Tuning a minibinder against a carboxyltransferase domain

The target, a carboxyltransferase domain-containing protein from Verrucomicrobiota: MQLNVTGAGFLTTIQDFGRVGFRQFGVSSGGALDRHALRIANLLAGNEENTAGLEITHGNVRVRFNDERIICWCGGDYDVQIGTRLIPAGHSTLVSASDDLSISGPRHGCRGWLAISGGINVATVLDSRSTDLRGNFGGLDGRALRDGDIVPLSENSERTNVWIDNLRMERIAQWSAPQT

The starting design, a 64-residue minibinder: SRLARLAREELPRRLRALQRFVRRNPGDSFELPYIEPDTGELLHFRVDPDARIRKFNADGEEIQ

The site was mostly helical. One stretch of the target offered I40, L43 and L44, with E49 on a nearby loop, and another ran from E158 to Q174 and included W163 and N166. The binder met them mainly with its first helix and first strand. All structures and outcomes here were computed, with each effect taken from a comparison of predicted interfaces, and nothing was measured. Each step mutated the incumbent, the best design so far.

Step 1. In silico, R to K at position 13 with I to S at position 35 lowered affinity. The binder's R13 had sat against the target's like-charged R159, while I35 touched N166, M169 and E170. Lysine keeps the charge, but serine gives up most of a hydrophobic side chain. That may have mattered, though the variant could not be placed reliably and neither mutation was tested alone.

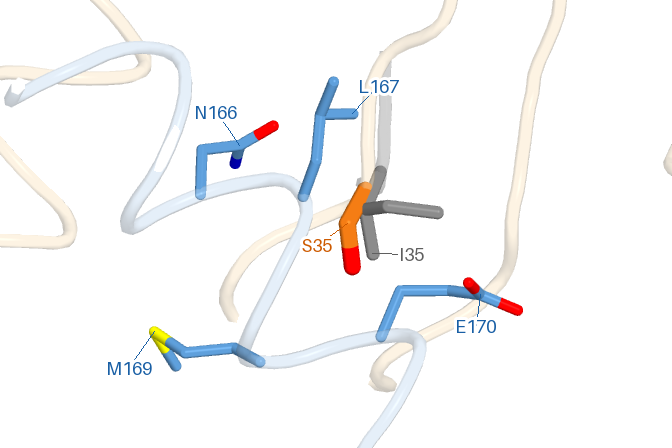
I to S at position 35 near the target's N166, M169 and E170, with the old side chain gray, the new one orange and target residues blue. Here and below, any dashes link polar atoms that lie close in one sampled model; a bond that most other predictions lack is treated as absent in the text.

Step 2. With F to L at position 30 and E to R at position 31, the predicted hold on the target loosened sharply. On the binder's first strand, F30 had covered the target's I40 and L44, and E31 had hydrogen-bonded to G90 and H91. A smaller side chain or a reversed charge could have unsettled this strand, but the new pose was too uncertain to tell.

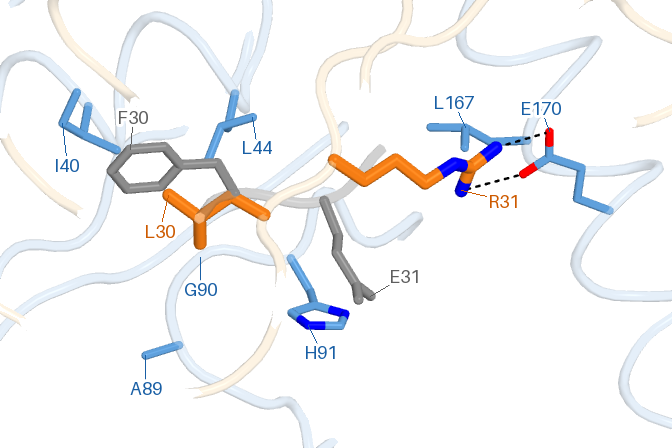
F to L at position 30 and E to R at position 31, with the target's I40, L44, G90 and H91.

Step 3. E to L at position 31 with P to Y at position 33 probably left the binder holding far less tightly. Leucine cannot form glutamate's side-chain hydrogen bonds, and tyrosine is much bulkier than the proline that had rested against the target's S92 and L167. No dependable pose emerged to support either explanation.

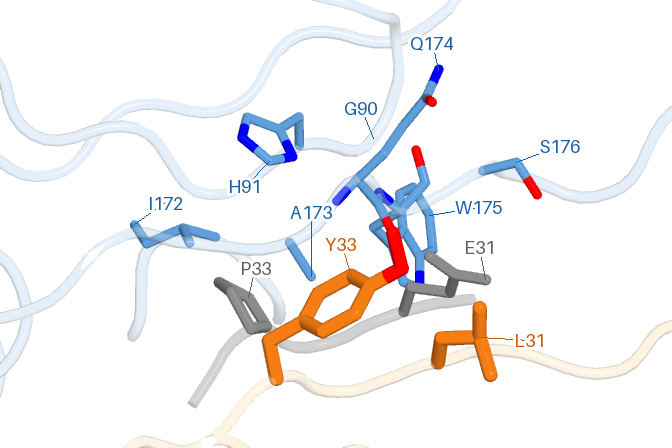
E to L at position 31 and P to Y at position 33, with the target's G90, H91 and I172 to S176.

Step 4. Once L to F at position 32 was introduced, the design became a much weaker binder in the prediction. The binder's L32 had leaned on the target's W163. The variant's placement was unclear, but since phenylalanine is also hydrophobic, size or shape was the likely problem.

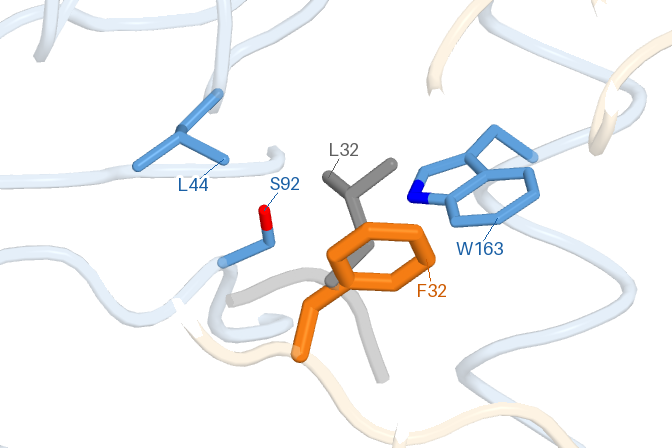
L to F at position 32, with the target's L44, S92 and W163.

Step 5. After L to T at position 3 and E to A at position 10, the binder was expected to bind far more loosely. In its first helix, L3 had only grazed the target's D165, while E10 lay against R159. Alanine removed an acid beside that arginine, and threonine suits helices poorly, but without a trustworthy pose either cause was speculative.

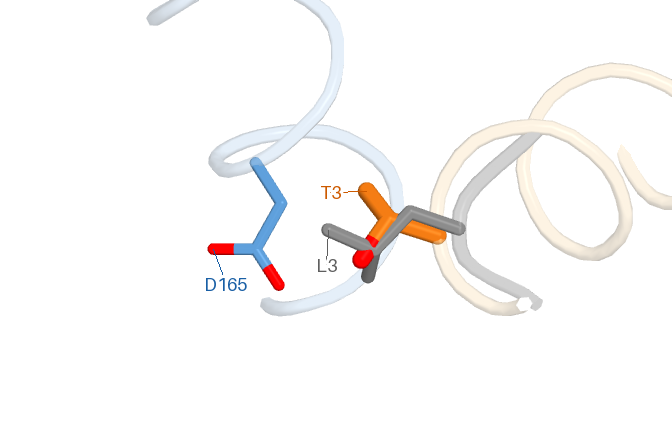
L to T at position 3, laid onto the earlier pose beside the target's D165.

Step 6. As for E to Y at position 10 with Y to T at position 34, modelled binding suffered badly. The binder again lost the acid next to the target's R159, along with the strand's aromatic ring that had touched N166. The model could not settle on a pose, and the two effects stayed entangled.

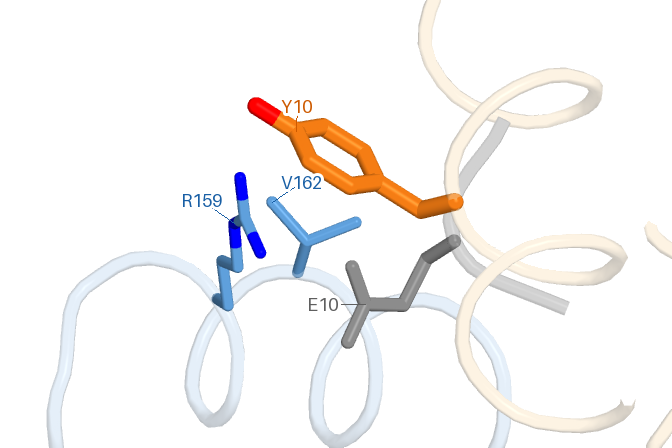
E to Y at position 10, laid onto the earlier pose near the target's R159 and V162.

Step 7. The calculations said L to R at position 3 with R to T at position 14 should lower affinity greatly. Binder position 3 had been in faint contact with the target's D165, and R14 had lain against W163. Arginine can cover a tryptophan ring in a way short threonine cannot, but the variant's contacts were uncertain and neither mutation could be singled out.

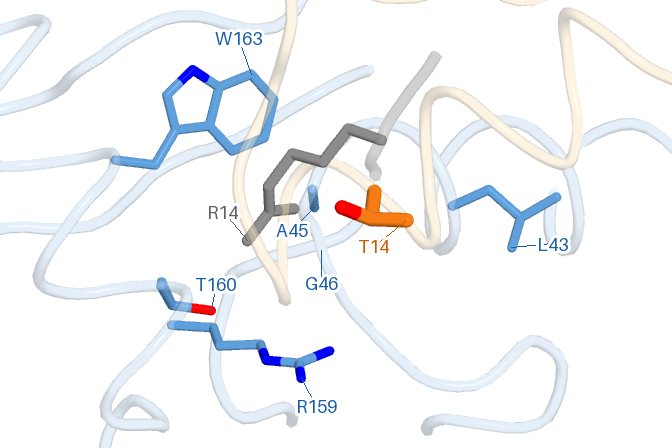
R to T at position 14, laid onto the earlier pose near the target's L43, R159 and W163.

Step 8. With R to H at position 14 and Y to F at position 34, the computed grip slackened greatly. Histidine put a shorter, mostly neutral side chain where arginine had met the target's W163, and phenylalanine removed the hydroxyl from the residue touching N166. The complex was too poorly defined to show which mattered.

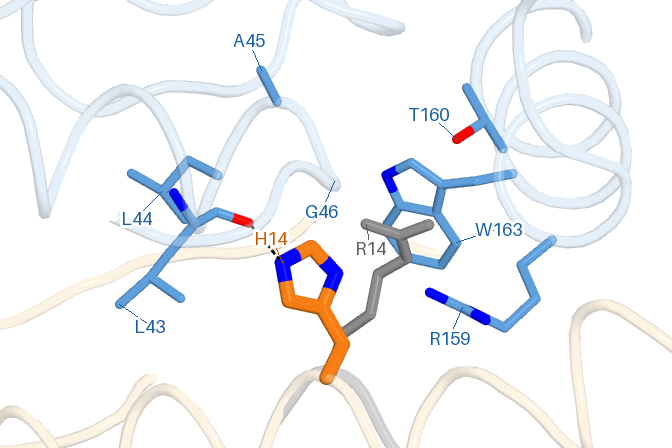
R to H at position 14, with the target's L43, L44, R159 and W163.

Step 9. R to Y at position 14, on its own, probably left the binder attached far less tightly. No convincing pose was found, but this step did isolate the binder's R14. An aromatic ring was apparently no substitute beside the target's W163, suggesting that arginine's reach, flexibility or charge counted.

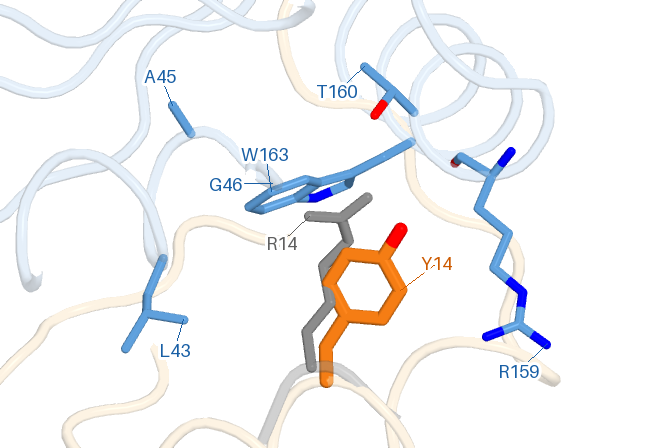
R to Y at position 14, laid onto the earlier pose near the target's L43, R159 and W163.

Step 10. Once R to V at position 24 was made, the design became a weaker predicted binder. The binder's R24 had formed a salt bridge with the target's E49, which short, uncharged valine cannot do. That loss was the natural explanation, although the new pose was unreliable.

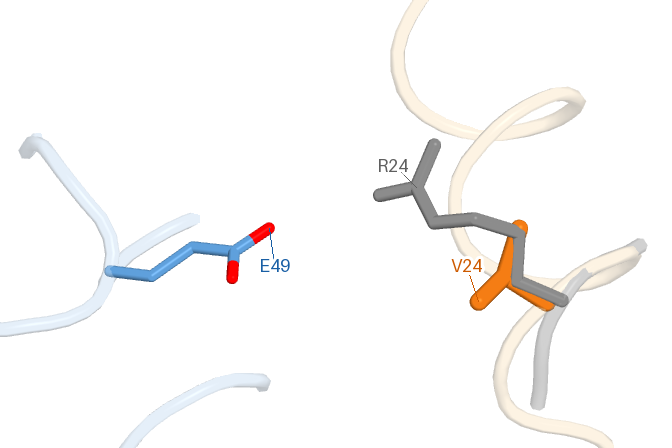
R to V at position 24, laid onto the earlier pose beside the target's E49.

Step 11. After A to L at position 7 and D to H at position 28, the binder likely bound much tighter. Its A7 had touched only the target's N166, whereas L7 also reached V162 and W163, plausibly filling hydrophobic space. In a binder loop, D28 had lacked a steady partner, but H28 hydrogen-bonded to the target's W175 and touched P178. The pose shifted too, pairing the binder's R2 with the target's E158 and drawing its R13 away from the target's R159. Credit could not be divided, and both mutations entered the new incumbent.

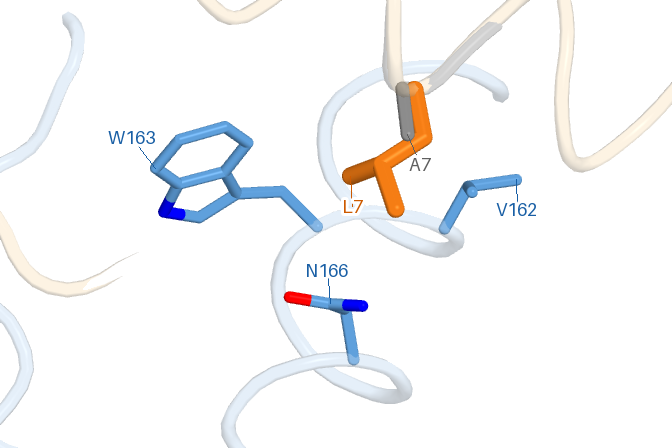
A to L at position 7 with the target's V162, W163 and N166, the old binder laid onto the new pose.

Step 12. On the matter of R to L at position 14 with R to E at position 24, predicted binding suffered heavily. The binder gave up both its arginine against the target's W163 and its salt-bridge partner for E49, where glutamate would be expected to repel. The pose was doubtful, but the result agreed with the earlier single mutations at both positions.

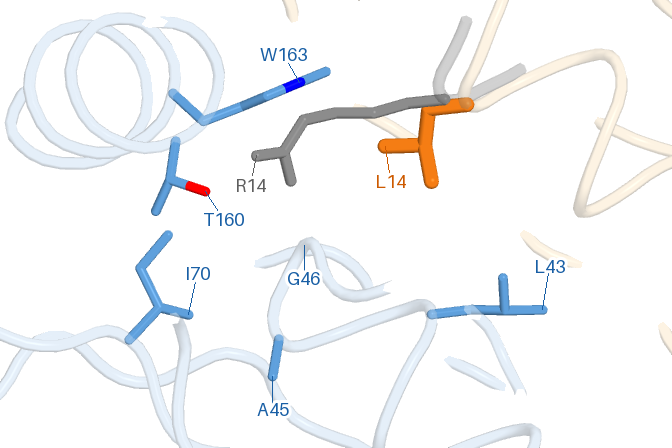
R to L at position 14, with the target's L43, I70 and W163.

Step 13. In silico, L to R at position 3 raised affinity. The binder's L3 had merely brushed the target's E158 and V162, while R3 formed a salt bridge with D165, a sensible match for this acidic patch. The binder's P33 also gained a backbone hydrogen bond to the target's N166, and its H28 let go of W175. The mutation joined the incumbent. Its poor showing in step 7 may therefore have come from the threonine at position 14, though the starting point also differed.

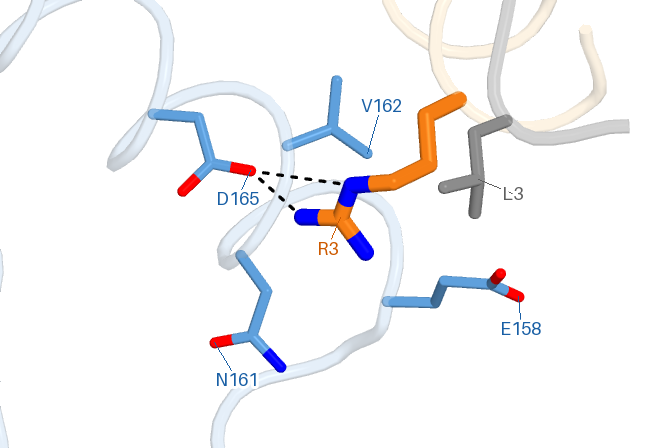
L to R at position 3, with the target's E158, V162 and D165.

Step 14. With L to F at position 18 and P to A at position 33, the modelled hold was about unchanged. The binder's F18 met the target's L43 and L44 just as leucine had. A33 traded proline's contacts with the target's N166, L167 and E170 for a backbone hydrogen bond to I172, and the binder's I35 left M169 and E170 as the pose shifted. Gains and losses may have cancelled, and neither mutation was kept.

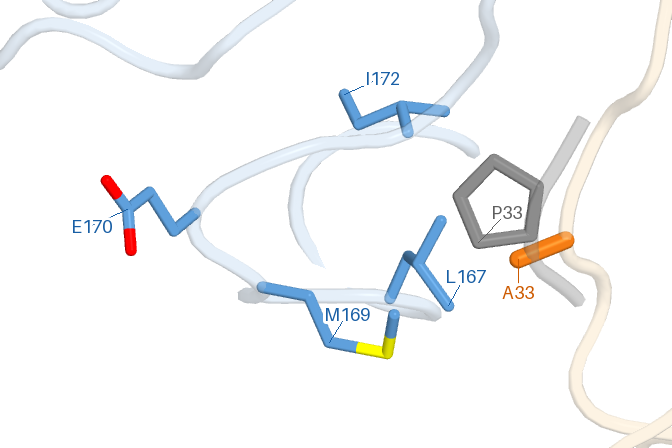
P to A at position 33, with the target's L167, M169, E170 and I172.

Step 15. R to S at position 14 with L to I at position 32 probably left the binder clinging far less tightly. Both original residues had touched the target's W163. Serine is much shorter than arginine, and isoleucine branches closer to the backbone than leucine, so either might have spoiled the fit. The variant could not be positioned with confidence.

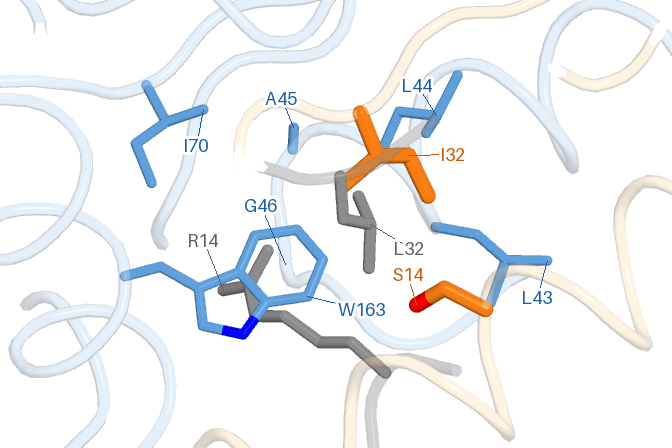
R to S at position 14 and L to I at position 32, with the target's L43, L44 and W163.

Step 16. Once F to M at position 30 was introduced, the design was computed to be a much weaker binder. Its F30 had spanned the target's I40 and L44, but M30 reached only L44. The binder's P33 also lost its hydrogen bond to the target's N166, while Y34 and I35 picked up contacts. The patch seemed to need the broad ring, consistent with step 2.

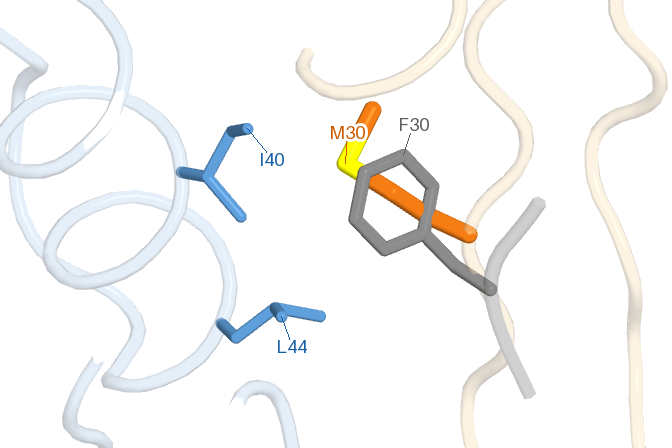
F to M at position 30, with the target's I40 and L44.

Step 17. After L to M at position 42, the binder likely bound far more loosely. On its second strand, L42 had nestled against the target's E170 and A173, which methionine hardly reached. Branched leucine may have filled the spot better, though this small change in contacts did not fully explain so large a drop.

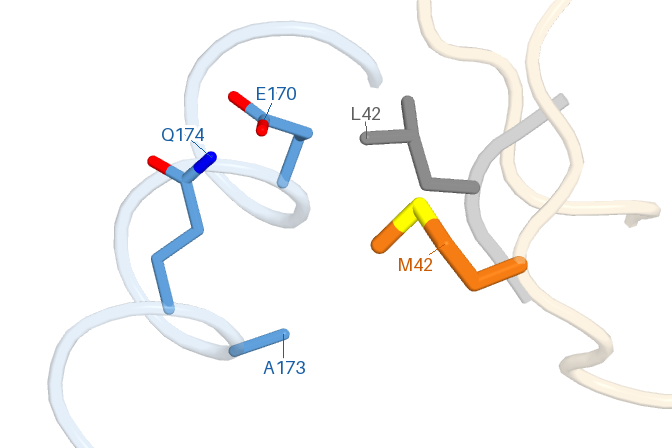
L to M at position 42, with the target's E170, A173 and Q174.

The best design came from step 13 and carried R3, L7 and H28. Its interface was modelled with confidence, and it was predicted to bind far better than the start.

The final sequence: SRRARLLREELPRRLRALQRFVRRNPGHSFELPYIEPDTGELLHFRVDPDARIRKFNADGEEIQ

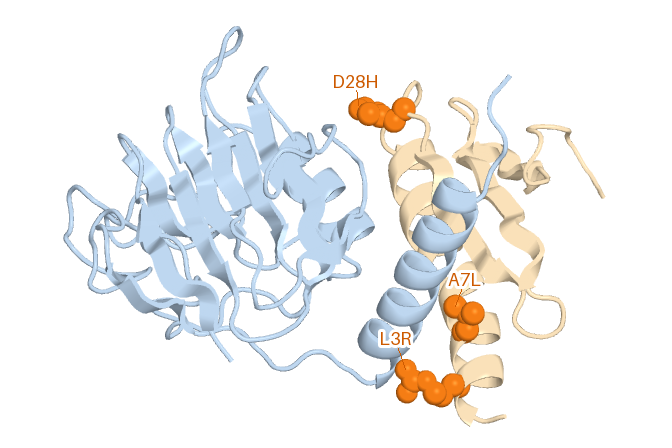
The whole final complex, with the target pale blue, the binder pale orange and the side chains that differ from the start as orange spheres.

The predictions favored a binder that surrounds the target's W163, using L7, E10, L11, R14 and L32. Every variant that replaced R14 or L32 fared much worse, although only tyrosine at 14 and phenylalanine at 32 were tested alone. L7 arrived together with H28, but only the leucine still had steady target contacts at the end.

The target's I40, L43 and L44 called for hydrophobic cover from the binder's L18, F21 and F30, with the ring at position 30 preferred over methionine. Along the target's N166 to A173, the favored design used backbone hydrogen bonds from P33 and I35, plus leucine rather than methionine at position 42.

Around the edges, the predictions favored complementary charges: the binder's R2, R3, E9 and R24 paired with the target's E158, D165, R159 and E49, respectively. Single mutations supported the arginines at 3 and 24. The main changes to avoid were removing those charges, reshaping positions 14 and 32, and swapping well-fitted hydrophobic residues for methionine.